The target was a bacterial glutaredoxin, a small protein that catalyses thiol–disulfide exchange. Its binding site covered the Cys-Pro-Tyr-Cys motif and the neighbouring loops and helices.

Target sequence: MTAPVKLYTTRFCPYCVSAKRLLQNKHVDYLEISVDGDLNKRAEMTELSGRRTVPQIWIGDLHIGGFDELAALDRQGRLDSLLEQAQ

The starting design was an antibody Fv: VH: QVQLQQSGPRLVRPSQTLSLTCAISGDSITAKGFFWSWIRQSPSRGLEWLGRTFAYDSEFNKYAVSVESRITVNPDTSRNQFTLQLNSVTPEDTALYYCAREVFEGSDDHYFDYWGQGTLVTVSS VL: QSALTQPASVSGSPGQSITISCTGTSSDVWLLKYIHWYQQHPDKAPKVLLYEISKRASGVSSRFSGSKSGNTASLTISGLQAEDQADYHCQSLDNDGYVVFGGGTKLTVL

Structure prediction before any mutation:
């Protein structure tokens, strides 16, 4: 069992698409939380992340940030071990 | 102080290609959170969005259904500008053309925070 | 025809409040929660006034306010001034990602 992965997204954001593709290429299941037209979910994302932009990504309780941060972890070879720690 | 400066011909003959350029100053076309769009305006149609480009990946380009068979919007990151090409024009394409920066980051819906000065293009023989 | 319907014209006297409506004409537009507003003076490009229903763009007077109820968004201008005479456009994004503008409203200050 892998760490639970959660993303806050909007439907036409290229960075959200890229983050999902990266996770899909690693065969990672994730929970997508749309903030499209949902002020409560956007406020929730902002409170939990301290950021207003999408995507916002968590692995377990660890806030990764957006696509740039996720991609950097992958390039550094650190993402796979973070995904495995929730077992 | 982002500014969008348009250039291009003001008269185009039917069946030719309309080409316009939008030069960006005060920010980079590669700045995060933006698409770059063309919008036109005529008395009969009002404001009509034509299409957008994404500086990093043309997969995210999108064009209005009414023109999608004839339109291309491309970034030129080396010159910090983007272009409109509309093929096979007819007199119905006569309009005032605007380029605009389209904000998508931090919004559930897209809006246009900076606009070019407008270019009136007449399609006539 | 636009999926966003605006009245063709509205008028008011200096000092009054006026409201310009923007109504979605299809269920796709009604599902969108955000409407944006642009002011356009004669021979000028449009300028963003409000985004995300009610947020004012930089430098926009607090006399401009926005709201939405059901499928209708409203732009309200309080303390009407002569320089408010302009065209006003609403805009949204439909469910398929296409940008939609309203037909525009000409505001006349009497």
């Amino acid at each position: 069992m892998t760490a639970p992965v959660k993303l806050y997204t909007t439907r036409f954001c290229p960075y959200c698409v890229s983050a999902k593709r990266l996770l899909q290429n690693k065969h990672v299941d994730y929970l997508e939380i749309s903030v499209d037209g949902d002020l409560n979910k956007r406020a929730e994302m902002t409170e939990l992340s301290g950021r207003r932009t999408v995507p916002q990504i968590w692995i377990g309780d660890l806030h990764i940030g957006g696509f740039d941060e996720l991609a950097a972890l992958d390039r550094q070879g650190r993402l796979d071990s973070l995904l495995e720690q929730a077992q | 102080q982002v500014q969008l400066q348009q250039s291009g011909p003001r008269l185009v003959r039917p069946s030719q290609t309309l080409s316009l350029t939008c030069a960006i100053s005060g920010d980079s076309i590669t700045a995060k959170g933006f698409f770059w769009s063309w919008i036109r305006q005529s008395p009969s149609r009002g404001l009509e969005w034509l299409g957008r480009t994404f500086a990093y990946d043309s997969e995210f380009n999108k064009y209005a259904v009414s023109v999608e068979s004839r339109i291309t919007v491309n970034p030129d990151t080396s010159r910090n500008q983007f272009t409109l090409q509309l093929n096979s024009v007819t007199p119905e394409d006569t309009a005032l053309y605007y380029c605009a920066r389209e904000v998508f980051e931090g919004s559930d819906d897209h809006y246009f925070d900076y606009w070019g000065q407008g270019t009136l293009v007449t399609v006539s023989s | 025809q636009s999926a966003l319907t605006q009245p063709a014209s509205v008028s008011g006297s200096p000092g009054q409040s006026i409201t310009i409506s923007c109504t979605g004409t299809s269920s796709d537009v009604w599902l969108l929660k955000y409407i944006h507003w642009y002011q356009q003076h004669p021979d000028k490009a449009p300028k963003v006034l409000l985004y995300e229903i009610s947020k004012r763009a930089s430098g926009v007077s607090s006399r401009f306010s926005g709201s939405k109820s059901g499928n209708t968004a409203s732009l309200t201008i309080s303390g009407l001034q002569a320089e408010d005479q302009a065209d006003y456009h609403c805009q949204s994004l439909d469910n398929d990602g296409y940008v939609v503008f309203g037909g525009g409203t000409k505001l006349t200050v009497l």

Residues were numbered sequentially along each chain, not by an antibody scheme. Binder residues are marked VH or VL, and unmarked residues are the target's. All structures and all gains, losses and neutral effects were computed, not measured.

The site had a largely hydrophobic centre, Phe12, Cys13, Pro14 and Tyr15, bordered by charged residues. In the starting design, VH Phe35, Phe54, Phe60 and Phe104 gathered around Pro14, and VL Leu93 lay against Phe12. At the edges, VH Lys32, Glu59 and Asp108 formed salt bridges with the target's Asp68, Arg21 and Arg42, respectively.

## Variant 1: VH G33A and F104L, VL N95D

VH Gly33 made a backbone hydrogen bond to Tyr15, VH Phe104 covered Cys13, Pro14 and Tyr15, and VL Asn95 grazed Arg11 and Phe12. Substituting all three was predicted to be very harmful. No reliable binding pose emerged. Losing the central aromatic ring or crowding the glycine position might have been responsible, but the effects could not be separated.

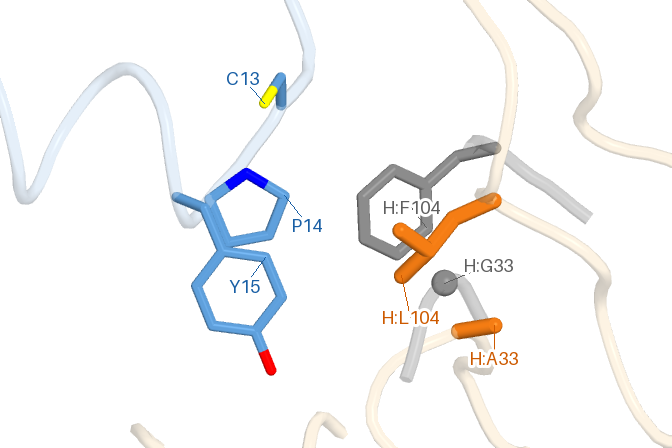
VH F104L and G33A beside Cys13, Pro14 and Tyr15, with old side chains in gray, new ones in orange and target residues in blue. In every panel, a dashed line is a polar contact in that particular model; only those that persist from model to model count as bonds in the text.

## Variant 2: VH S107A

S107A removed the hydroxyl of VH Ser107, which had only slight contact with Thr10 and Arg42. The substitution was predicted to be neutral and was not kept. The alanine rested against Arg42 and made a backbone hydrogen bond to it, but these contacts brought no evident advantage.

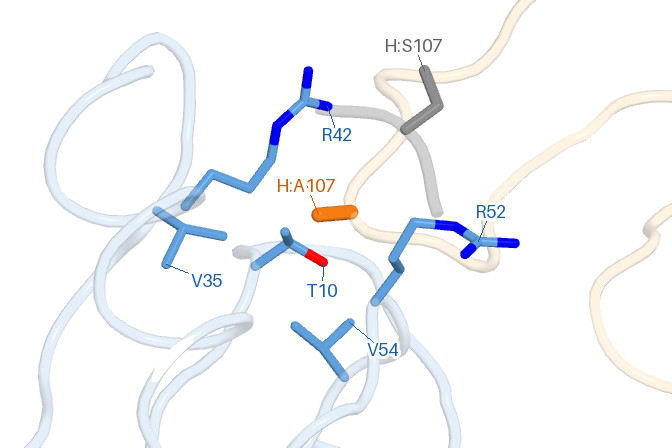
VH S107A with Thr10, Arg42 and Arg52.

## Variant 3: VH F104Y

F104Y added a hydroxyl to the VH ring that lay across Cys13, Pro14 and Tyr15. This variant was predicted to bind worse than the starting design. The tyrosine retained only the Pro14 contact, suggesting that a polar group was poorly accommodated at this hydrophobic patch.

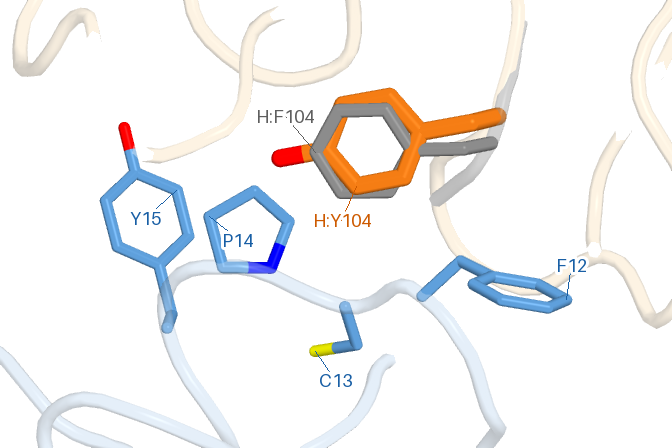
VH F104Y with Phe12, Cys13, Pro14 and Tyr15.

## Variant 4: VH K32T, VL D96L and G97Y

VH Lys32 leaned on Tyr15 and paired with Asp68, while VL Asp96 and Gly97 brushed Phe12. Their joint replacement gave a much poorer predicted binder, which could not be placed on the target with confidence. Threonine cannot form a salt bridge, and the bulky VL residues may have distorted their loop.

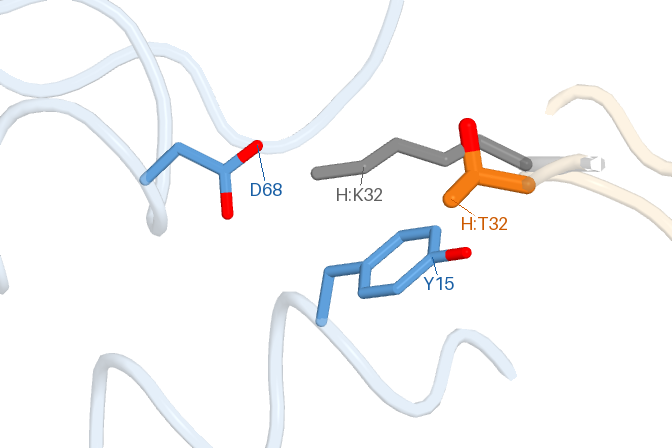
VH K32T near Tyr15 and Asp68, with the variant overlaid on the earlier design's pose.

## Variant 5: VH K32R, VL W30F and N95D

VH Lys32, the partner of Tyr15 and Asp68, became arginine. VL Trp30, which had no stable target contact, became phenylalanine, and VL Asn95, at the fringe of Arg11 and Phe12, became aspartate. The combination was predicted to improve binding and became the best design so far.

VH Arg32 preserved both of the lysine's interactions, VL Phe30 lightly touched Arg11 and Asp36, and VL Asp95 made a backbone hydrogen bond to Arg11. VH Glu105 also gained contact with Tyr15. Closer engagement of the Arg11 loop may have helped, although no single substitution could be credited.

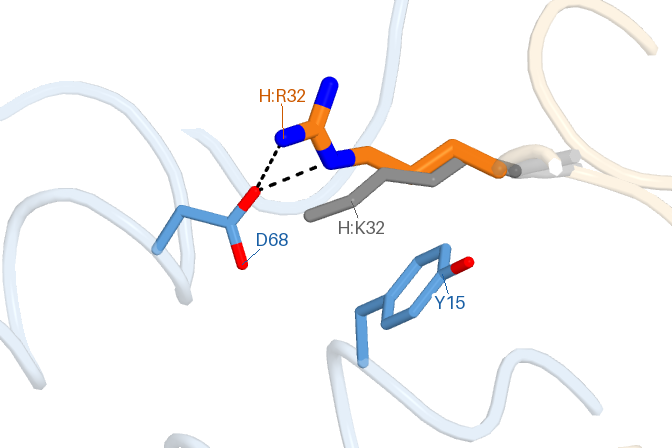
VH K32R with Tyr15 and Asp68.

## Variant 6: VH E105S, VL G97D

Serine replaced VH Glu105, which sat against Tyr15 and Thr53, and aspartate replaced VL Gly97, which skimmed Phe12. The pair was predicted to be strongly deleterious and left the pose uncertain. Removing an acid from the VH loop or adding one beside the nonpolar Phe12 could each have contributed.

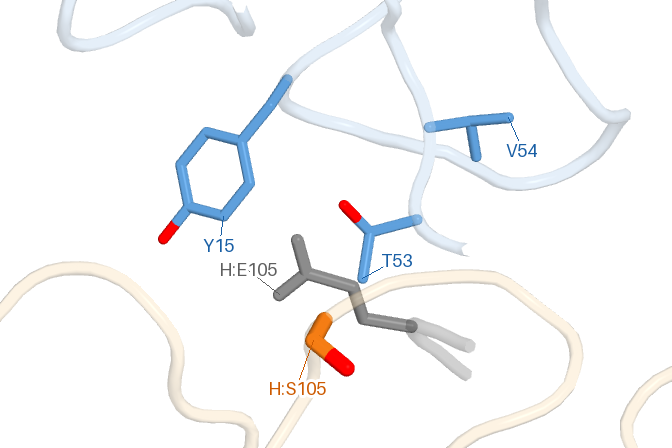
VH E105S with Tyr15, Thr53 and Val54.

## Variant 7: VH G33Y, F104M and E105R

All three original residues met Tyr15: VH Gly33 by a backbone hydrogen bond, and VH Phe104 and Glu105 by packing. The variant was predicted to bind far worse. No dependable complex was obtained, perhaps because added bulk, a lost ring and a reversed charge all converged on one part of the site.

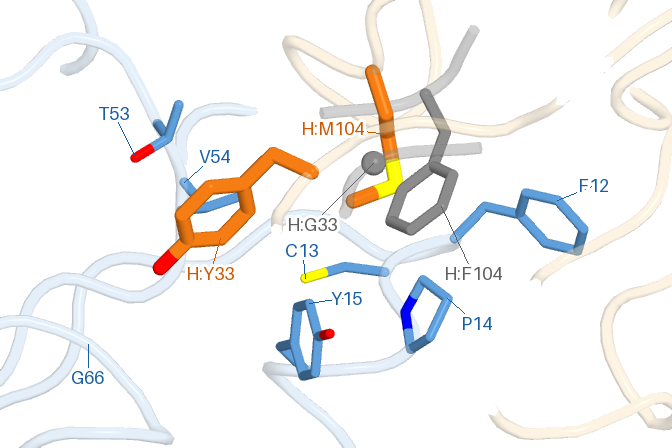
VH F104M and G33Y with target residues including Cys13, Pro14 and Tyr15.

## Variant 8: VH V103P

V103P placed proline in the CDR-H3 loop, where VH Val103 had no persistent contact with the target. It was predicted to be beneficial and was carried forward in the best design so far.

The proline made no steady contact either, but the interface changed elsewhere. VH Glu105 gained a hydrogen bond to Val54, backbone to backbone, VL Phe30 reached Phe12, and VL Tyr34 hydrogen-bonded to Asp36. The salt bridge from VH Asp108 to Arg42 was lost, as was the contact of VL Tyr34 with Gly37. Because proline restricts the backbone, it may have held the loop in a better-fitting shape.

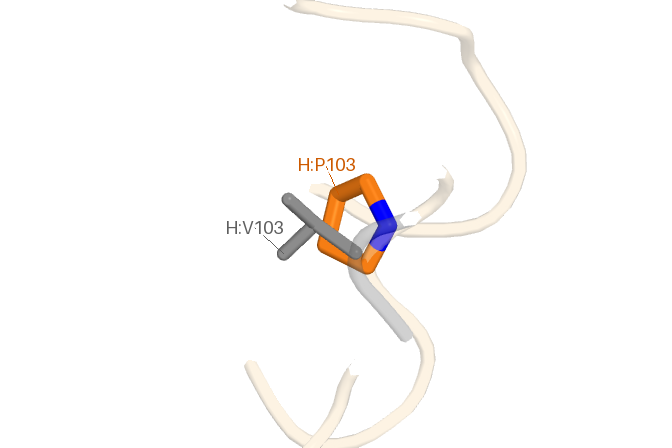
VH V103P, with no target residue near enough to be drawn.

## Variant 9: VH F60L

F60L exchanged the VH ring touching Pro14 and Val17 for a smaller, branched side chain. It was predicted to impair binding severely. Leucine kept Pro14 but lost Val17, and the recently gained hydrogen bonds to Val54 and Asp36 disappeared, although VH Asp108 paired with Arg42 again. The ring's reach probably helped to seat the whole Fv.

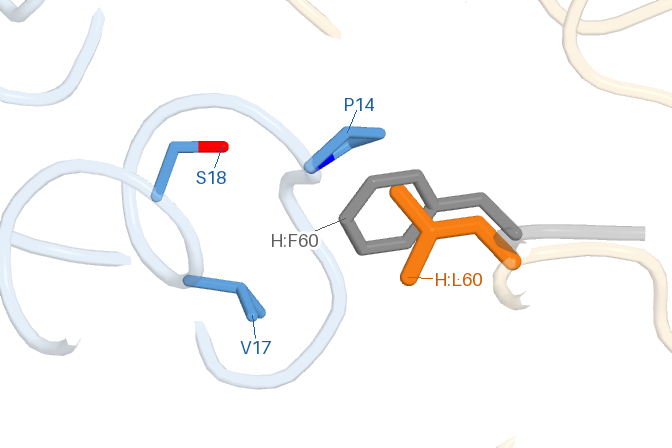
VH F60L with Pro14, Val17 and Ser18.

## Variant 10: VH F104H

Histidine took the place of VH Phe104 over Cys13, Pro14 and Tyr15. The result was a poorer predicted binder. The new ring held Pro14 and Tyr15 but not Cys13, while VH His110 gained contact with Phe12. A smaller, more polar ring appeared to be a worse match for this hydrophobic surface.

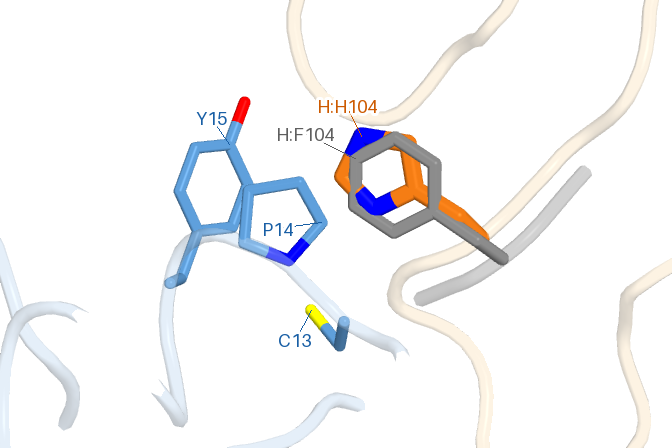
VH F104H with Cys13, Pro14 and Tyr15.

## Variant 11: VH Y56P, VL F30S and D94E

VL Phe30 lay against Arg11, Phe12 and Asp36, whereas VH Tyr56 only grazed Tyr15 and VL Asp94 only grazed Phe12. The three substitutions together were predicted to be very harmful.

The pose shifted, and hydrogen bonds to Val54, Asp36 and Arg11 were lost, though the VH Asp108 salt bridge returned. VL Ser30 scarcely reached Arg11, VH Pro56 had no stable contact, and VL Glu94 remained marginal. Losing the VL ring was a plausible cause, but the proline could also have reshaped CDR-H2.

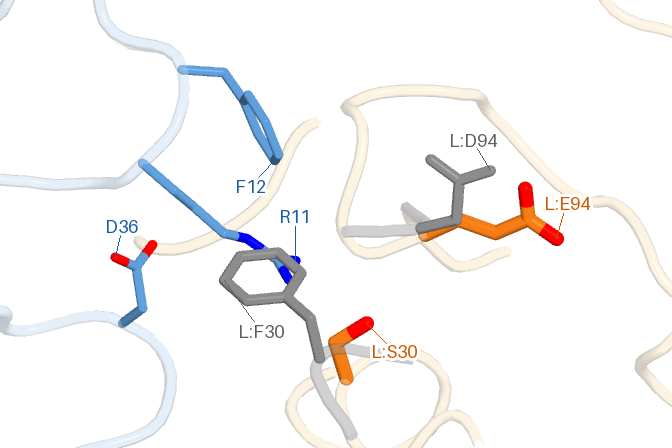
VL F30S and D94E with Arg11, Phe12 and Asp36.

## Variant 12: VH D109I, VL G97L

Hydrophobic residues replaced VH Asp109 and VL Gly97, which had faint contacts with Arg42 and Phe12, respectively. The variant was predicted to bind far worse, and its placement was unreliable. Such light contacts did not explain the loss, though either original residue may have supported its loop's shape.

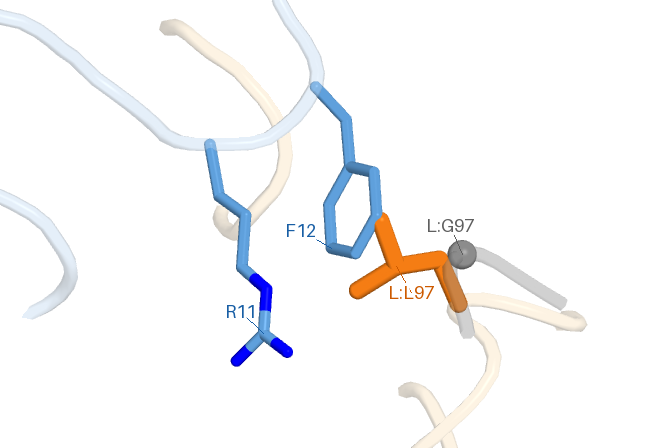
VL G97L near Arg11 and Phe12, with the variant superimposed on the earlier design's pose.

## Variant 13: VH R32P and G106L

VH Arg32 engaged Tyr15 and Asp68, and VH Gly106 made a backbone hydrogen bond to Arg42. Replacing them with proline and leucine was predicted to be harmless, but offered no clear gain and was not retained. VH Pro32 lacked the salt bridge and hardly met Tyr15, while VH Leu106 settled against Arg52 and Thr53. The new packing may have offset the lost interactions.

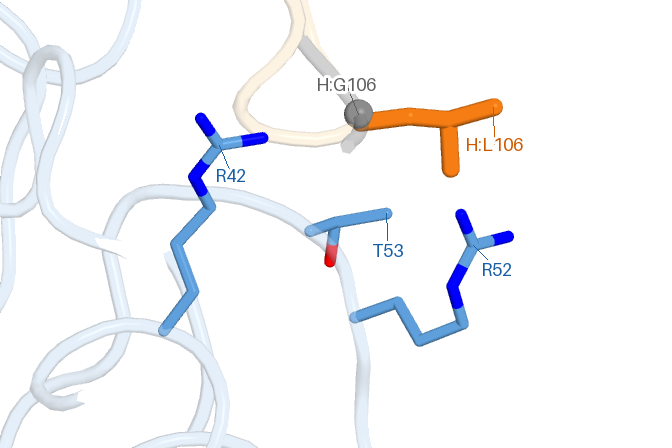
VH G106L with Arg42, Arg52 and Thr53.

## Variant 14: VL F30K

F30K put lysine where VL Phe30 had contacted Arg11, Phe12 and Asp36. This single substitution was predicted to be highly deleterious, and no trustworthy pose was found. Lysine probably lacked the flat packing surface needed here, and its charge may have been repelled by Arg11 despite the nearby Asp36.

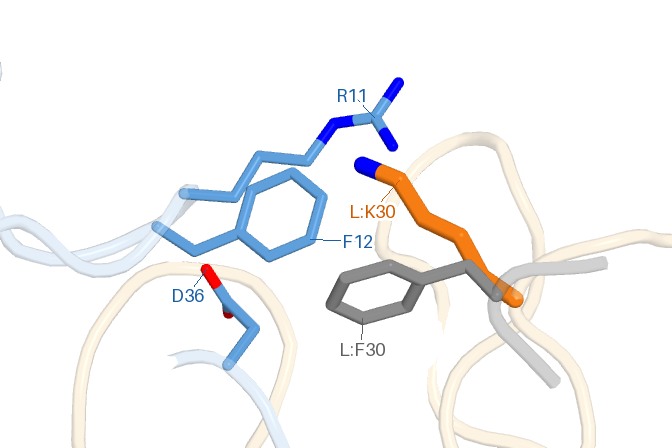
VL F30K near Arg11, Phe12 and Asp36, with the variant overlaid on the earlier design's pose.

## Variant 15: VH E105Q

VH Glu105 touched Tyr15 and Thr53 and shared a backbone hydrogen bond with Val54. E105Q, which kept its size but removed its charge, was predicted to impair binding greatly. The complex could not be modelled confidently. The negative charge may have suited a region flanked by Arg42 and Arg52, although the glutamate had shown no salt bridge to either.

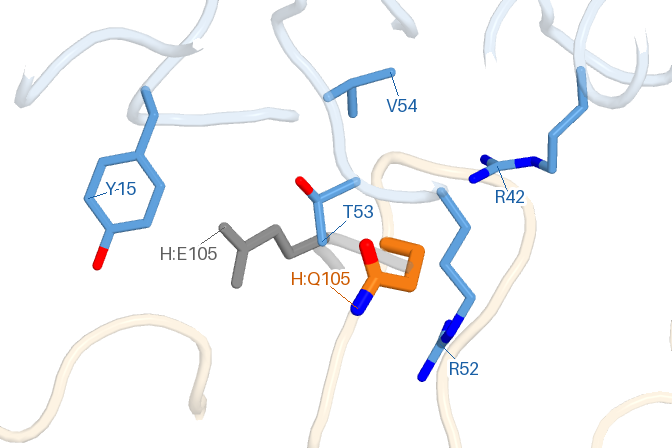
VH E105Q with Tyr15, Arg42, Arg52, Thr53 and Val54.

## Variant 16: VH F104Y and S107A

Tyrosine replaced VH Phe104 on the central patch, and alanine replaced VH Ser107, which by then hydrogen-bonded to Arg52. The variant was a far poorer predicted binder than the best design so far.

The tyrosine still touched Cys13, Pro14 and Tyr15, while the alanine only brushed Arg42. VH Glu105, however, lost its hold on Tyr15 and Val54, and VL Phe30 left Phe12. As tyrosine alone had been unfavourable in variant 3, its hydroxyl may have disturbed the surrounding fit.

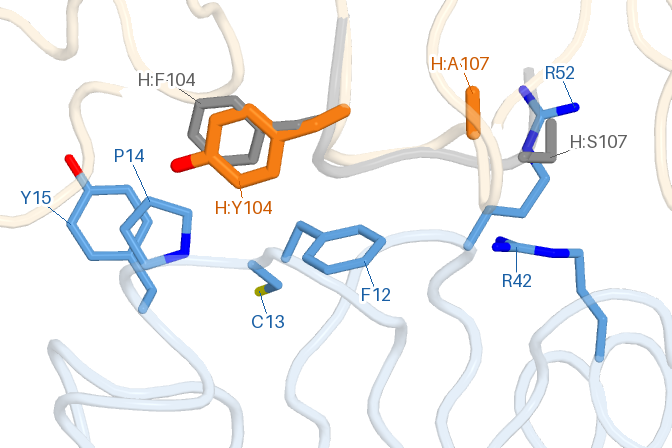
VH F104Y and S107A with Cys13, Pro14, Tyr15, Arg42 and Arg52.

## Variant 17: VH E105D and S107A

E105D shortened the VH acid that contacted Tyr15, Thr53 and Val54, and S107A removed the hydroxyl bonded to Arg52. The pair was predicted to be helpful, and this variant became the best design so far.

VH Asp105 kept the glutamate's packing and backbone hydrogen bond, and VH Ala107 rested on Arg42. A shorter acid may have fitted more snugly while preserving the charge. S107A alone had been neutral, but in a different background, so its share remained uncertain.

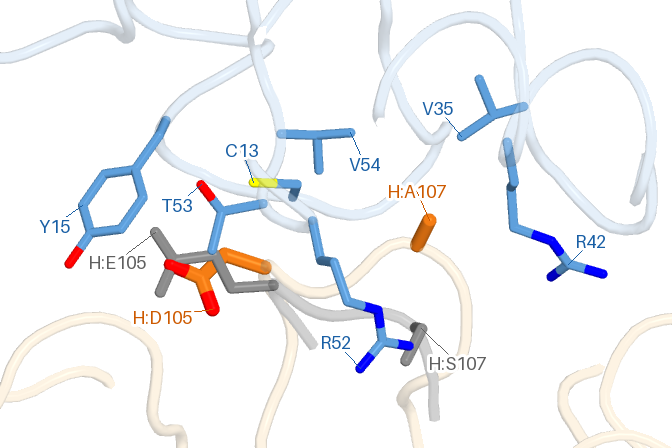
VH E105D and S107A with Tyr15, Arg42, Arg52, Thr53 and Val54.

## Variant 18: VH R32E

R32E reversed the charge of VH Arg32, which lay against Tyr15 and formed a salt bridge with Asp68. The variant was predicted to bind far worse and had no well-defined pose. Since variant 13 had tolerated losing this bridge alongside G106L, repulsion from Asp68 seemed a likelier cause than the missing bridge alone.

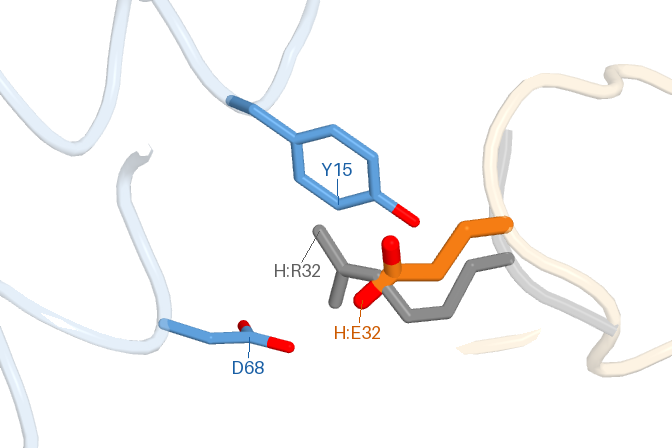
VH R32E near Tyr15 and Asp68, with the variant superimposed on the earlier design's pose.

## Final design

Variant 17 was the best overall and was predicted to bind far better than the starting design. It carried VH K32R, V103P, E105D and S107A with VL W30F and N95D, and its interface was modelled with confidence.

Final sequence: VH: QVQLQQSGPRLVRPSQTLSLTCAISGDSITARGFFWSWIRQSPSRGLEWLGRTFAYDSEFNKYAVSVESRITVNPDTSRNQFTLQLNSVTPEDTALYYCAREPFDGADDHYFDYWGQGTLVTVSS VL: QSALTQPASVSGSPGQSITISCTGTSSDVFLLKYIHWYQQHPDKAPKVLLYEISKRASGVSSRFSGSKSGNTASLTISGLQAEDQADYHCQSLDDDGYVVFGGGTKLTVL

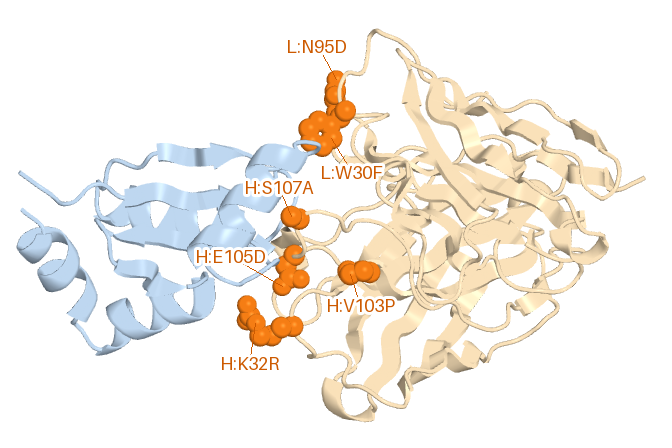
The whole final complex, with the target in pale blue, the binder in pale orange and side chains that differ from the start as orange spheres.

## What the predictions favoured

The predictions favoured nonpolar aromatic rings on the target's hydrophobic centre. VH Phe35, Phe54, Phe60 and Phe104 surrounded Pro14, and VL Phe30 covered Arg11, Phe12 and Asp36. Single substitutions supported phenylalanine at VH 60, VH 104 and VL 30, whereas VH 35 and 54 were never varied.

Around this core, the preferred design had proline at VH 103, probably to shape the loop, and an acid at VH 105, best as aspartate together with VH Ala107. Complementary charges lined the rim: VH Arg32 faced Asp68, VH Glu59 faced Arg21, and VL Glu52 faced Arg42.

The changes to avoid were polar rings at VH 104, leucine at VH 60, lysine at VL 30, loss of the negative charge at VH 105 and an acid at VH 32. Keeping VH Gly33 and VL Gly97 also looked prudent, although they were only ever replaced alongside other substitutions.